# Changing a minibinder for ATP synthase subunit delta

The target is ATP synthase subunit delta from Gammaproteobacteria, part of the enzyme that makes ATP. Its site is a largely helical surface, where hydrophobic side chains lie among acidic ones, together with a nearby strand.

Target sequence: MTELATLARPYAEAAFKRAKETGNAGKWAEALQFLALTVQDADMAEIVNNPRVSNEKIQQLLLDICQDQVDAEAINLLKLLIQNGKLKLLPKIWTLYEEYKAEDEGYVNVDLYSAYALTKAEQNKYVAMLEKQLKKKVNAVVSIDKSLIGGILAKAGDKVLDGSVSGQLHQLAKRL

The starting binder has 67 residues and meets the site mainly through its first and third helices.

Starting sequence: MSFLKKIIKKFLKRDDDEGEEYKKLTKQLIELLEKDDPDFDEALKIMRKIIVIRIKREQKKRKKKKK

Structure prediction before any mutation:
Amino acid sequence: MTELATLARPYAEAAFKRAKETGNAGKWAEALQFLALTVQDADMAEIVNNPRVSNEKIQQLLLDICQDQVDAEAINLLKLLIQNGKLKLLPKIWTLYEEYKAEDEGYVNVDLYSAYALTKAEQNKYVAMLEKQLKKKVNAVVSIDKSLIGGILAKAGDKVLDGSVSGQLHQLAKRL
Amino acid sequence: MSFLKKIIKKFLKRDDDEGEEYKKLTKQLIELLEKDDPDFDEALKIMRKIIVIRIKREQKKRKKKKK
């Protein structure tokens, strides 16, 4: 985990610096998301990781998928990662970029895991509690995790939020 | 050849409730598998389009979850 972040960080920093220079932070975020989702697609991963598929074929396939979906600067990043054998860093590059963007724009990205689907009203109540606790705007993404026993879990990046936040989420979940 | 057919068959096992263009492309890929010697370059062109549809839908899903 930490090893991927260390390797990915220079790429994420470079993309964010360029995004700030050109005023394109949202556009870079969408491009990195597309690239990361493409390499994470299970069928694509099987092809890209197959030793019988040449680097030239991998490059051609990824460029054919991505070239009309993201701009030239993102394509140049993709080519660099293919050339250096670093495609596996793309999901982490995207995550780090999103963290830099969130920090710059004054919000926190929080993943909410719930045993059951949340209504919009329930989601809003959890977000309001998190904003009060974290003293920042919160951008929440909700996922269903049925392995959770009677609860909700909040993570900022790879870190579970501390026990006082988890405890307040748990108390709110009881009232909902 | 059988290696390529295995890749295509695995690709086709996904849930196909993703719209008319997705279903059309999936049918084209199935028809290609019925040939004795399917053209892998043609299969890749079809698979590429399906992958773009999947990724764009995933991006839209993530935008909705953030709201």

All structures and binding changes here come from a model's predictions, not from measurements. Each candidate is made from the best design so far, called the baseline, and compared with it.

## Phenylalanine 3 to tryptophan

What does a larger ring near the start of the first helix do?

It is predicted to strengthen binding. Phe3 rests on the target's Asn50, while tryptophan also reaches Arg52, so the broader ring probably covers this loop better. Trp3 enters the baseline.

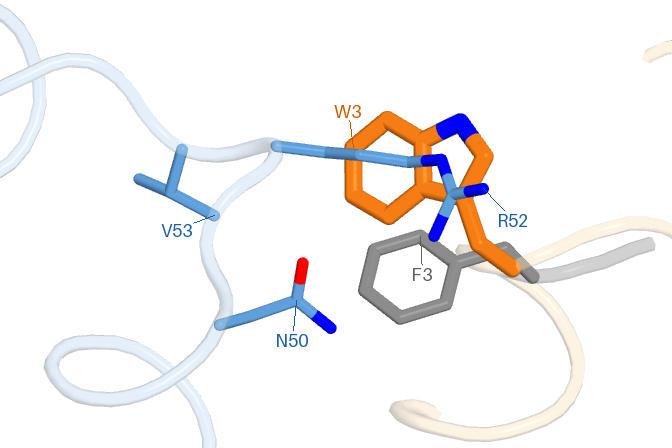
Phenylalanine 3 to tryptophan near Asn50, Arg52 and Val53, with the old side chain gray, the new one orange and target residues blue. Throughout, dashed lines are the polar contacts of just the one model drawn; only those that persist from model to model count as bonds in the text.

## Glutamine 59 to histidine

How does histidine fare late in the third helix?

The change is predicted to weaken binding greatly, and Gln59 stays. Histidine keeps the hydrogen bond to the target's Gln33, but loses the one to Glu30's backbone and the packing against Phe34. Its short, stiff side chain may lack the necessary reach.

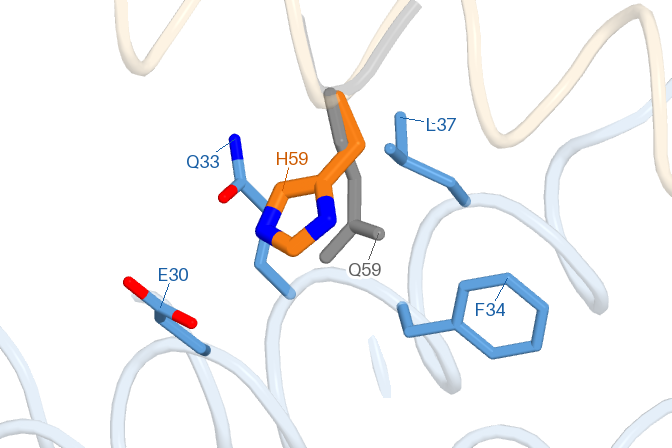
Glutamine 59 to histidine near the target's Glu30, Gln33, Phe34 and Leu37.

## Isoleucine 7 to phenylalanine

What about an aromatic ring one helical turn from Trp3?

This is predicted to be helpful and is carried forward. Isoleucine touches the target's Asn50, whereas phenylalanine lies against Glu46 and Ile47. The ring plausibly finds a better hydrophobic partner in Ile47.

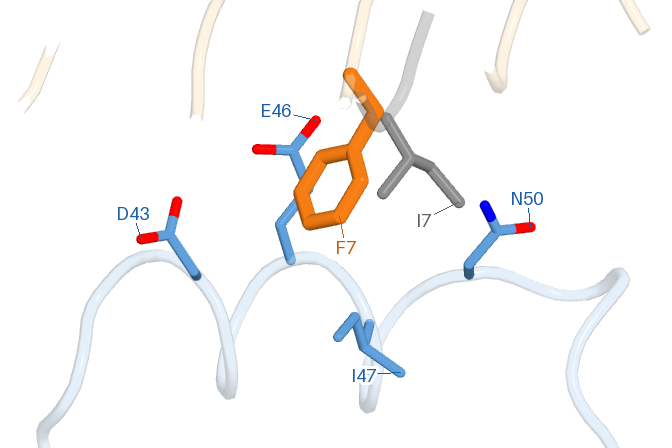
Isoleucine 7 to phenylalanine near the target's Glu46, Ile47 and Asn50.

## Arginine 48 to alanine

What happens when a long side chain in the third helix is trimmed?

The change is predicted to strengthen binding, and Ala48 joins the baseline. Arginine lies against the target's Asp64 and Ile65 and hydrogen-bonds to Asp64's backbone, while alanine only touches Asp64. The lost contacts cannot explain the gain, but less bulk may let the helix sit more comfortably.

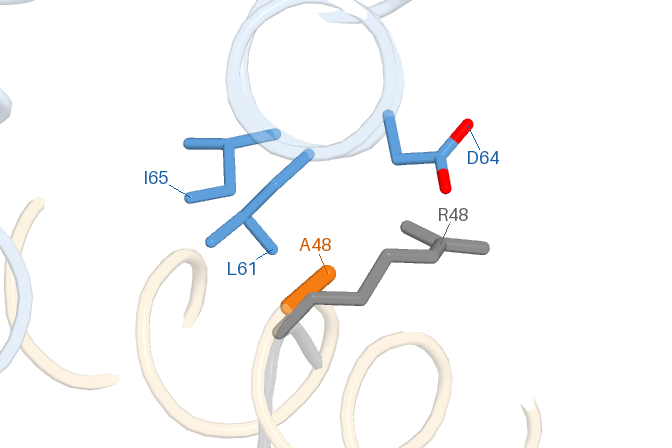
Arginine 48 to alanine near the target's Leu61, Asp64 and Ile65.

## Tryptophan 3 to arginine

How does a positive charge compare with the ring at position 3?

It is predicted to be very harmful, so Trp3 remains. In this baseline tryptophan sits on the target's Arg52 and Val53, but arginine finds no lasting contact. Losing the aromatic surface probably matters, and Arg52 may repel the new charge.

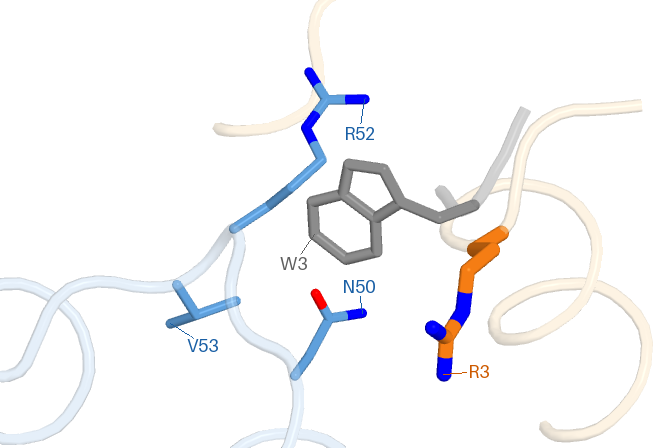
Tryptophan 3 to arginine near the target's Asn50, Arg52 and Val53.

## Arginine 14 to histidine

What does histidine do farther along the first helix?

It is predicted to be harmless but no better, and Arg14 stays. Arginine packs against the target's Ala42 and Asp43 and forms salt bridges with Asp43 and Glu46. Histidine rests on Asp43 and hydrogen-bonds to it, which apparently suffices.

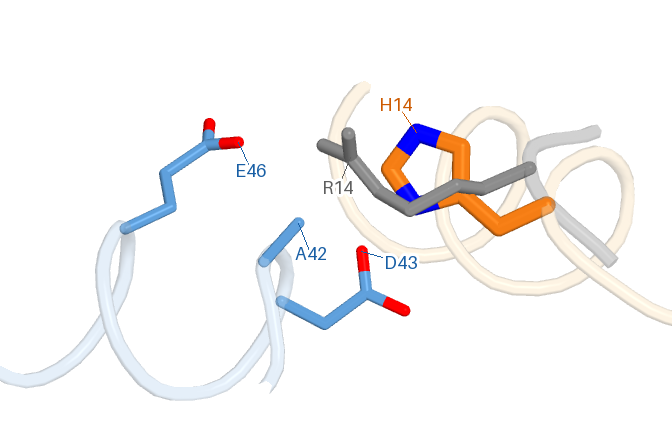
Arginine 14 to histidine near the target's Ala42, Asp43 and Glu46.

## Phenylalanine 40 to glutamate, glutamine 59 to methionine, lysine 67 to glutamine

What comes of changing two third-helix positions and the tail together?

The combination is predicted to strengthen binding, and all three changes enter the baseline. Glu40 gives up phenylalanine's contact with the target's Val53 but adds a salt bridge to Lys57. Met59 loses glutamine's hydrogen bonds yet still lies against the target's Gln33 and Phe34. Where Lys67 only grazes the target's Gln123, Gln67 makes a backbone hydrogen bond to Lys120. No single change can be given the credit.

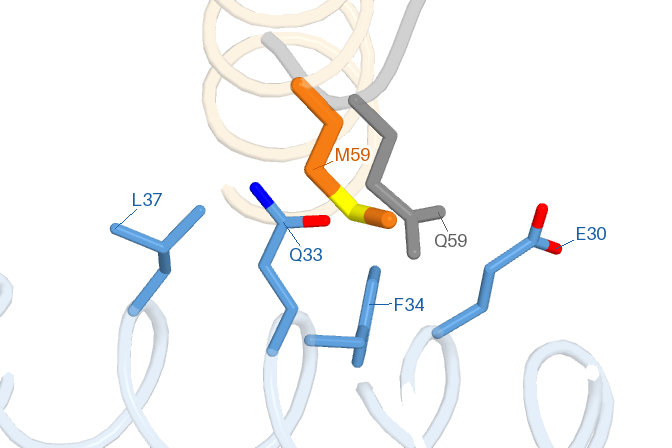
Glutamine 59 to methionine near the target's Glu30, Gln33, Phe34 and Leu37.

## Phenylalanine 11 to alanine, lysine 56 to arginine, glutamine 67 to leucine

How do changes to both contacting helices and the tail add up?

Predicted binding is about the same, and none is kept. Ala11 loses most of phenylalanine's contact with the target's Asp43. Arg56 packs against the target's Phe34 and hydrogen-bonds to Gln69, both of which lysine only brushes. Leu67 trades the bond to the target's Lys120 for packing against Gln123, Val127, Ala140 and Val142, plus a backbone bond to Ala140. Gains and losses may cancel, but they cannot be separated here.

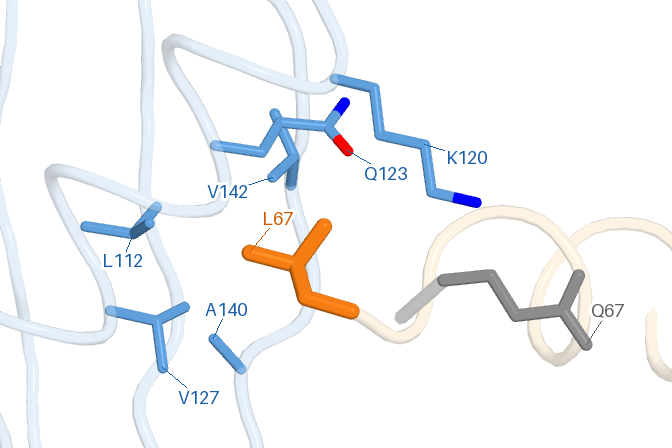
Glutamine 67 to leucine near the target's Lys120, Gln123, Val127, Ala140 and Val142.

## Methionine 59 to arginine

What if position 59 is long and charged?

The change is predicted to be neutral, so Met59 remains. Arginine keeps the contact with the target's Phe34, reaches Leu37, and adds polar bonds to Glu30 and Gln33. Glutamine, methionine and arginine all reach Phe34 and histidine does not, suggesting that length and flexibility matter more than charge.

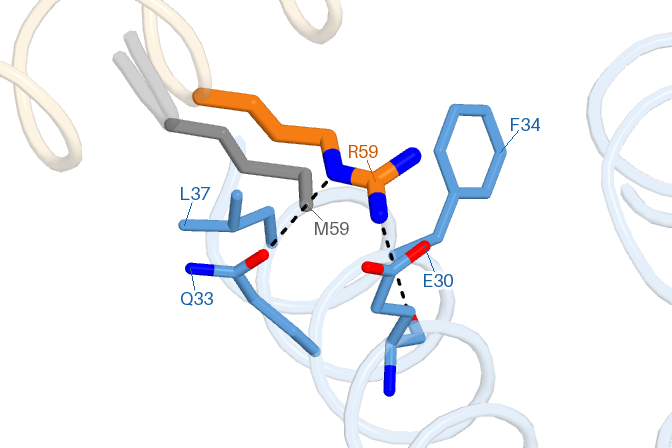
Methionine 59 to arginine near the target's Glu30, Gln33, Phe34 and Leu37.

## Alanine 48 to valine

What does a slightly larger hydrophobic residue do at position 48?

It is predicted to weaken binding sharply, and Ala48 stays. Valine touches the target's Ile65 instead of Asp64, and the binder's Glu40 loses its packing against the target's Lys57. Branching close to the backbone may displace the helix, a problem that alanine avoids and flexible arginine could partly escape.

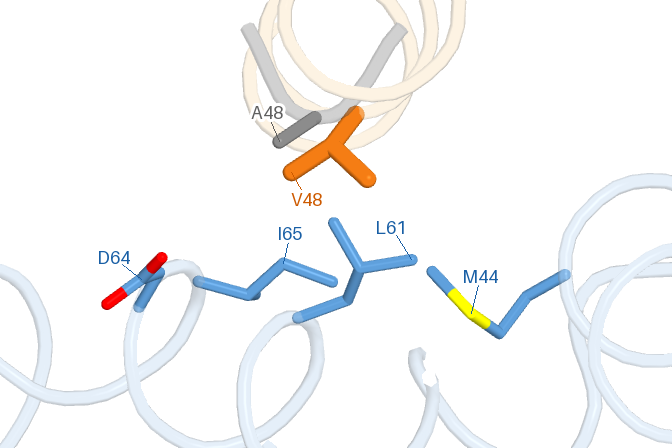
Alanine 48 to valine near the target's Met44, Leu61, Asp64 and Ile65.

## Arginine 14 to glutamine

How does a neutral amide fare at position 14?

It is predicted to be harmful and is dropped. Glutamine hydrogen-bonds to the target's Asp43, but lacks arginine's salt bridge and its packing against Ala42 and Asp43. Since histidine is tolerated without a salt bridge, the missing packing is the likelier cause.

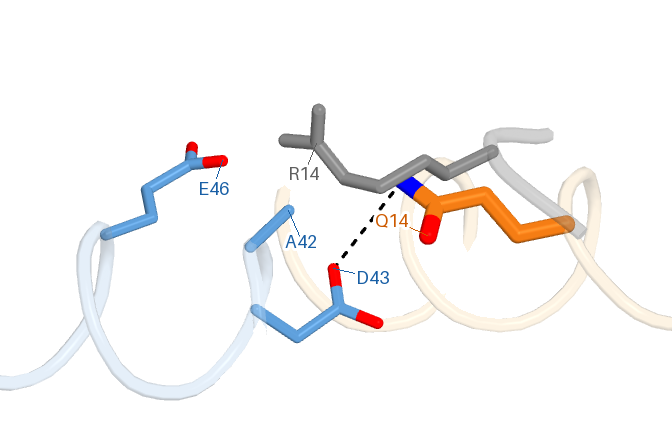
Arginine 14 to glutamine near the target's Ala42, Asp43 and Glu46.

## Isoleucine 51 to leucine

Does side-chain shape matter in the middle of the third helix?

This change is predicted to make little difference, and Ile51 remains. Both residues lie against the target's Ile65, so either seems to supply enough hydrophobic surface.

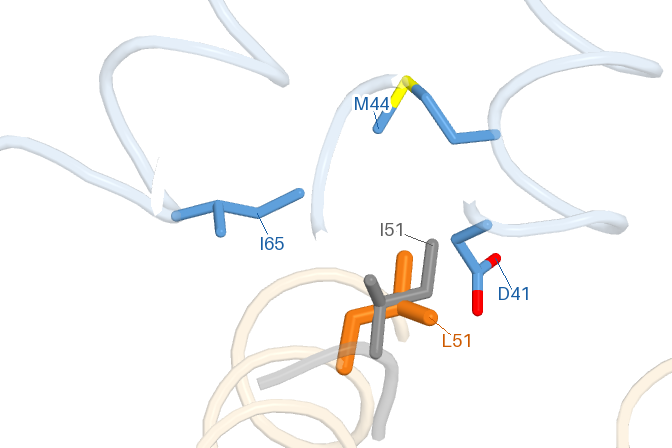
Isoleucine 51 to leucine near the target's Asp41, Met44 and Ile65.

## Leucine 44 to phenylalanine, lysine 56 to proline, glutamate 58 to aspartate

What follows from these three changes along the third helix?

Together they are predicted to weaken binding, and the baseline stands. Phe44 adds the target's Val53 to leucine's contact with Lys57, and Pro56 settles against the target's Phe34, which lysine only skims. The shorter Asp58 loses glutamate's contact with the target's Leu37. Proline may also distort the helix, though no change is tested alone.

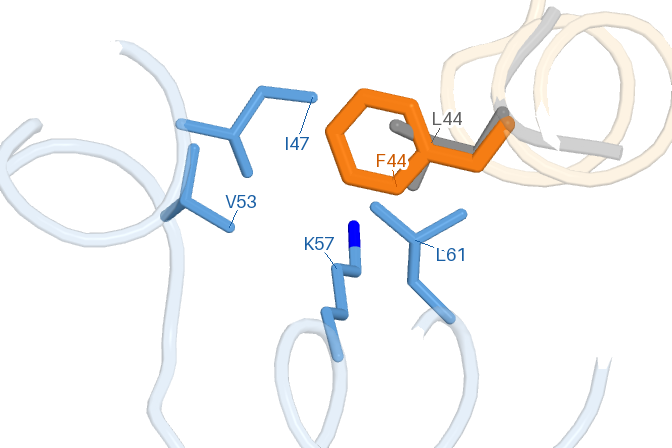
Leucine 44 to phenylalanine near the target's Ile47, Val53, Lys57 and Leu61.

## Lysine 66 to arginine

What does exchanging positive side chains at the end of the third helix do?

It is predicted to leave binding much as it is, so Lys66 stays. Both residues lean on the target's Val141. Arginine adds a hydrogen bond to Asn109, perhaps too exposed to water to help.

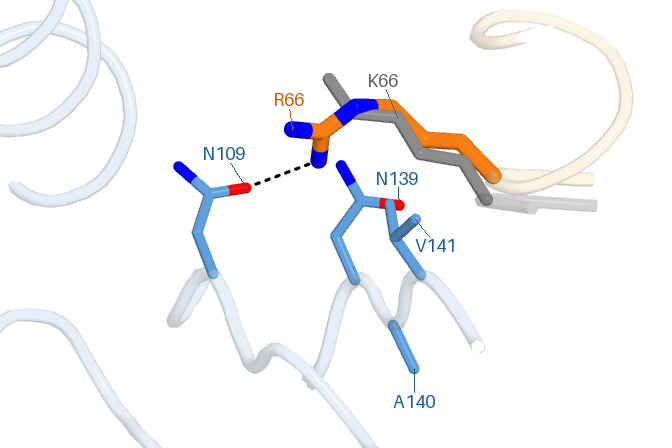
Lysine 66 to arginine near the target's Asn109 and Val141.

## Arginine 62 to glutamine

What happens when position 62 loses its charge?

The change is predicted to be harmless, without a gain, and is not kept. Arginine only grazes the target's Gln33, Leu37 and Trp94, while glutamine hydrogen-bonds to Gln33. This position probably contributes little either way.

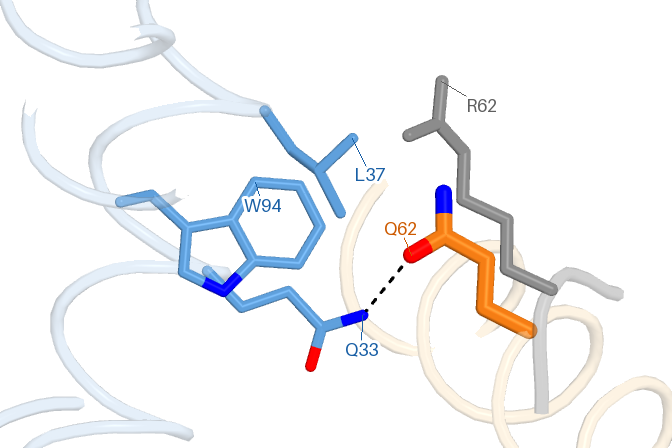
Arginine 62 to glutamine near the target's Gln33, Leu37 and Trp94.

## Lysine 63 to asparagine

How does a short polar residue fare at position 63?

Predicted binding is essentially unchanged, and Lys63 remains. Lysine brushes the target's Glu30 and asparagine brushes Gln33, so there seems little to gain or lose.

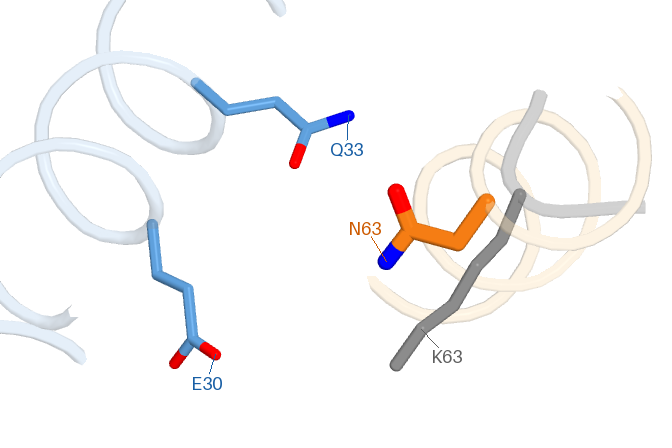
Lysine 63 to asparagine near the target's Glu30 and Gln33.

## The resulting design

The best design carries Trp3, Phe7, Glu40, Ala48, Met59 and Gln67. It is predicted to bind far more strongly than the starting binder, with a confidently modelled interface.

Final sequence: MSWLKKFIKKFLKRDDDEGEEYKKLTKQLIELLEKDDPDEDEALKIMAKIIVIRIKREMKKRKKKKQ

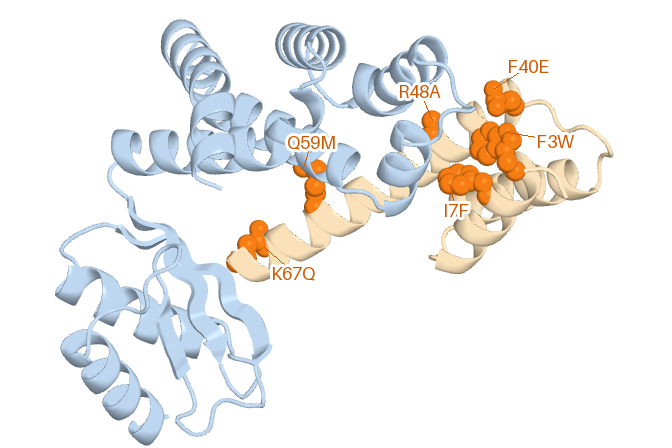
The final complex, with the target pale blue, the binder pale orange and side chains that differ from the start as orange spheres.

## What this target wants from a binder

In the first helix, the predictions favor large aromatic residues: tryptophan at position 3 over the target's Asn50, Arg52 and Val53, and phenylalanine at 7 against Glu46 and Ile47. Position 14 does best with arginine or histidine, which both pack against and bond to the target's Asp43.

In the third helix, they favor alanine at 48, beside the target's Asp64, and a long, flexible side chain at 59 that reaches its Phe34. The binder's Ile51, Val52 and Ile55 cover the target's hydrophobic Ile65, Phe34 and Leu37, with leucine also acceptable at 51. Glutamate at 40 pairs with the target's Lys57, although its benefit is predicted only in combination. Positions 62, 63 and 66 tolerate the polar replacements tried.

The predictions argue most strongly against arginine at 3, valine at 48 and histidine at 59. They also disfavor glutamine at 14 and the combination of Phe44, Pro56 and Asp58. Added hydrogen bonds alone do not reliably improve predicted binding, and a close fit appears to matter more.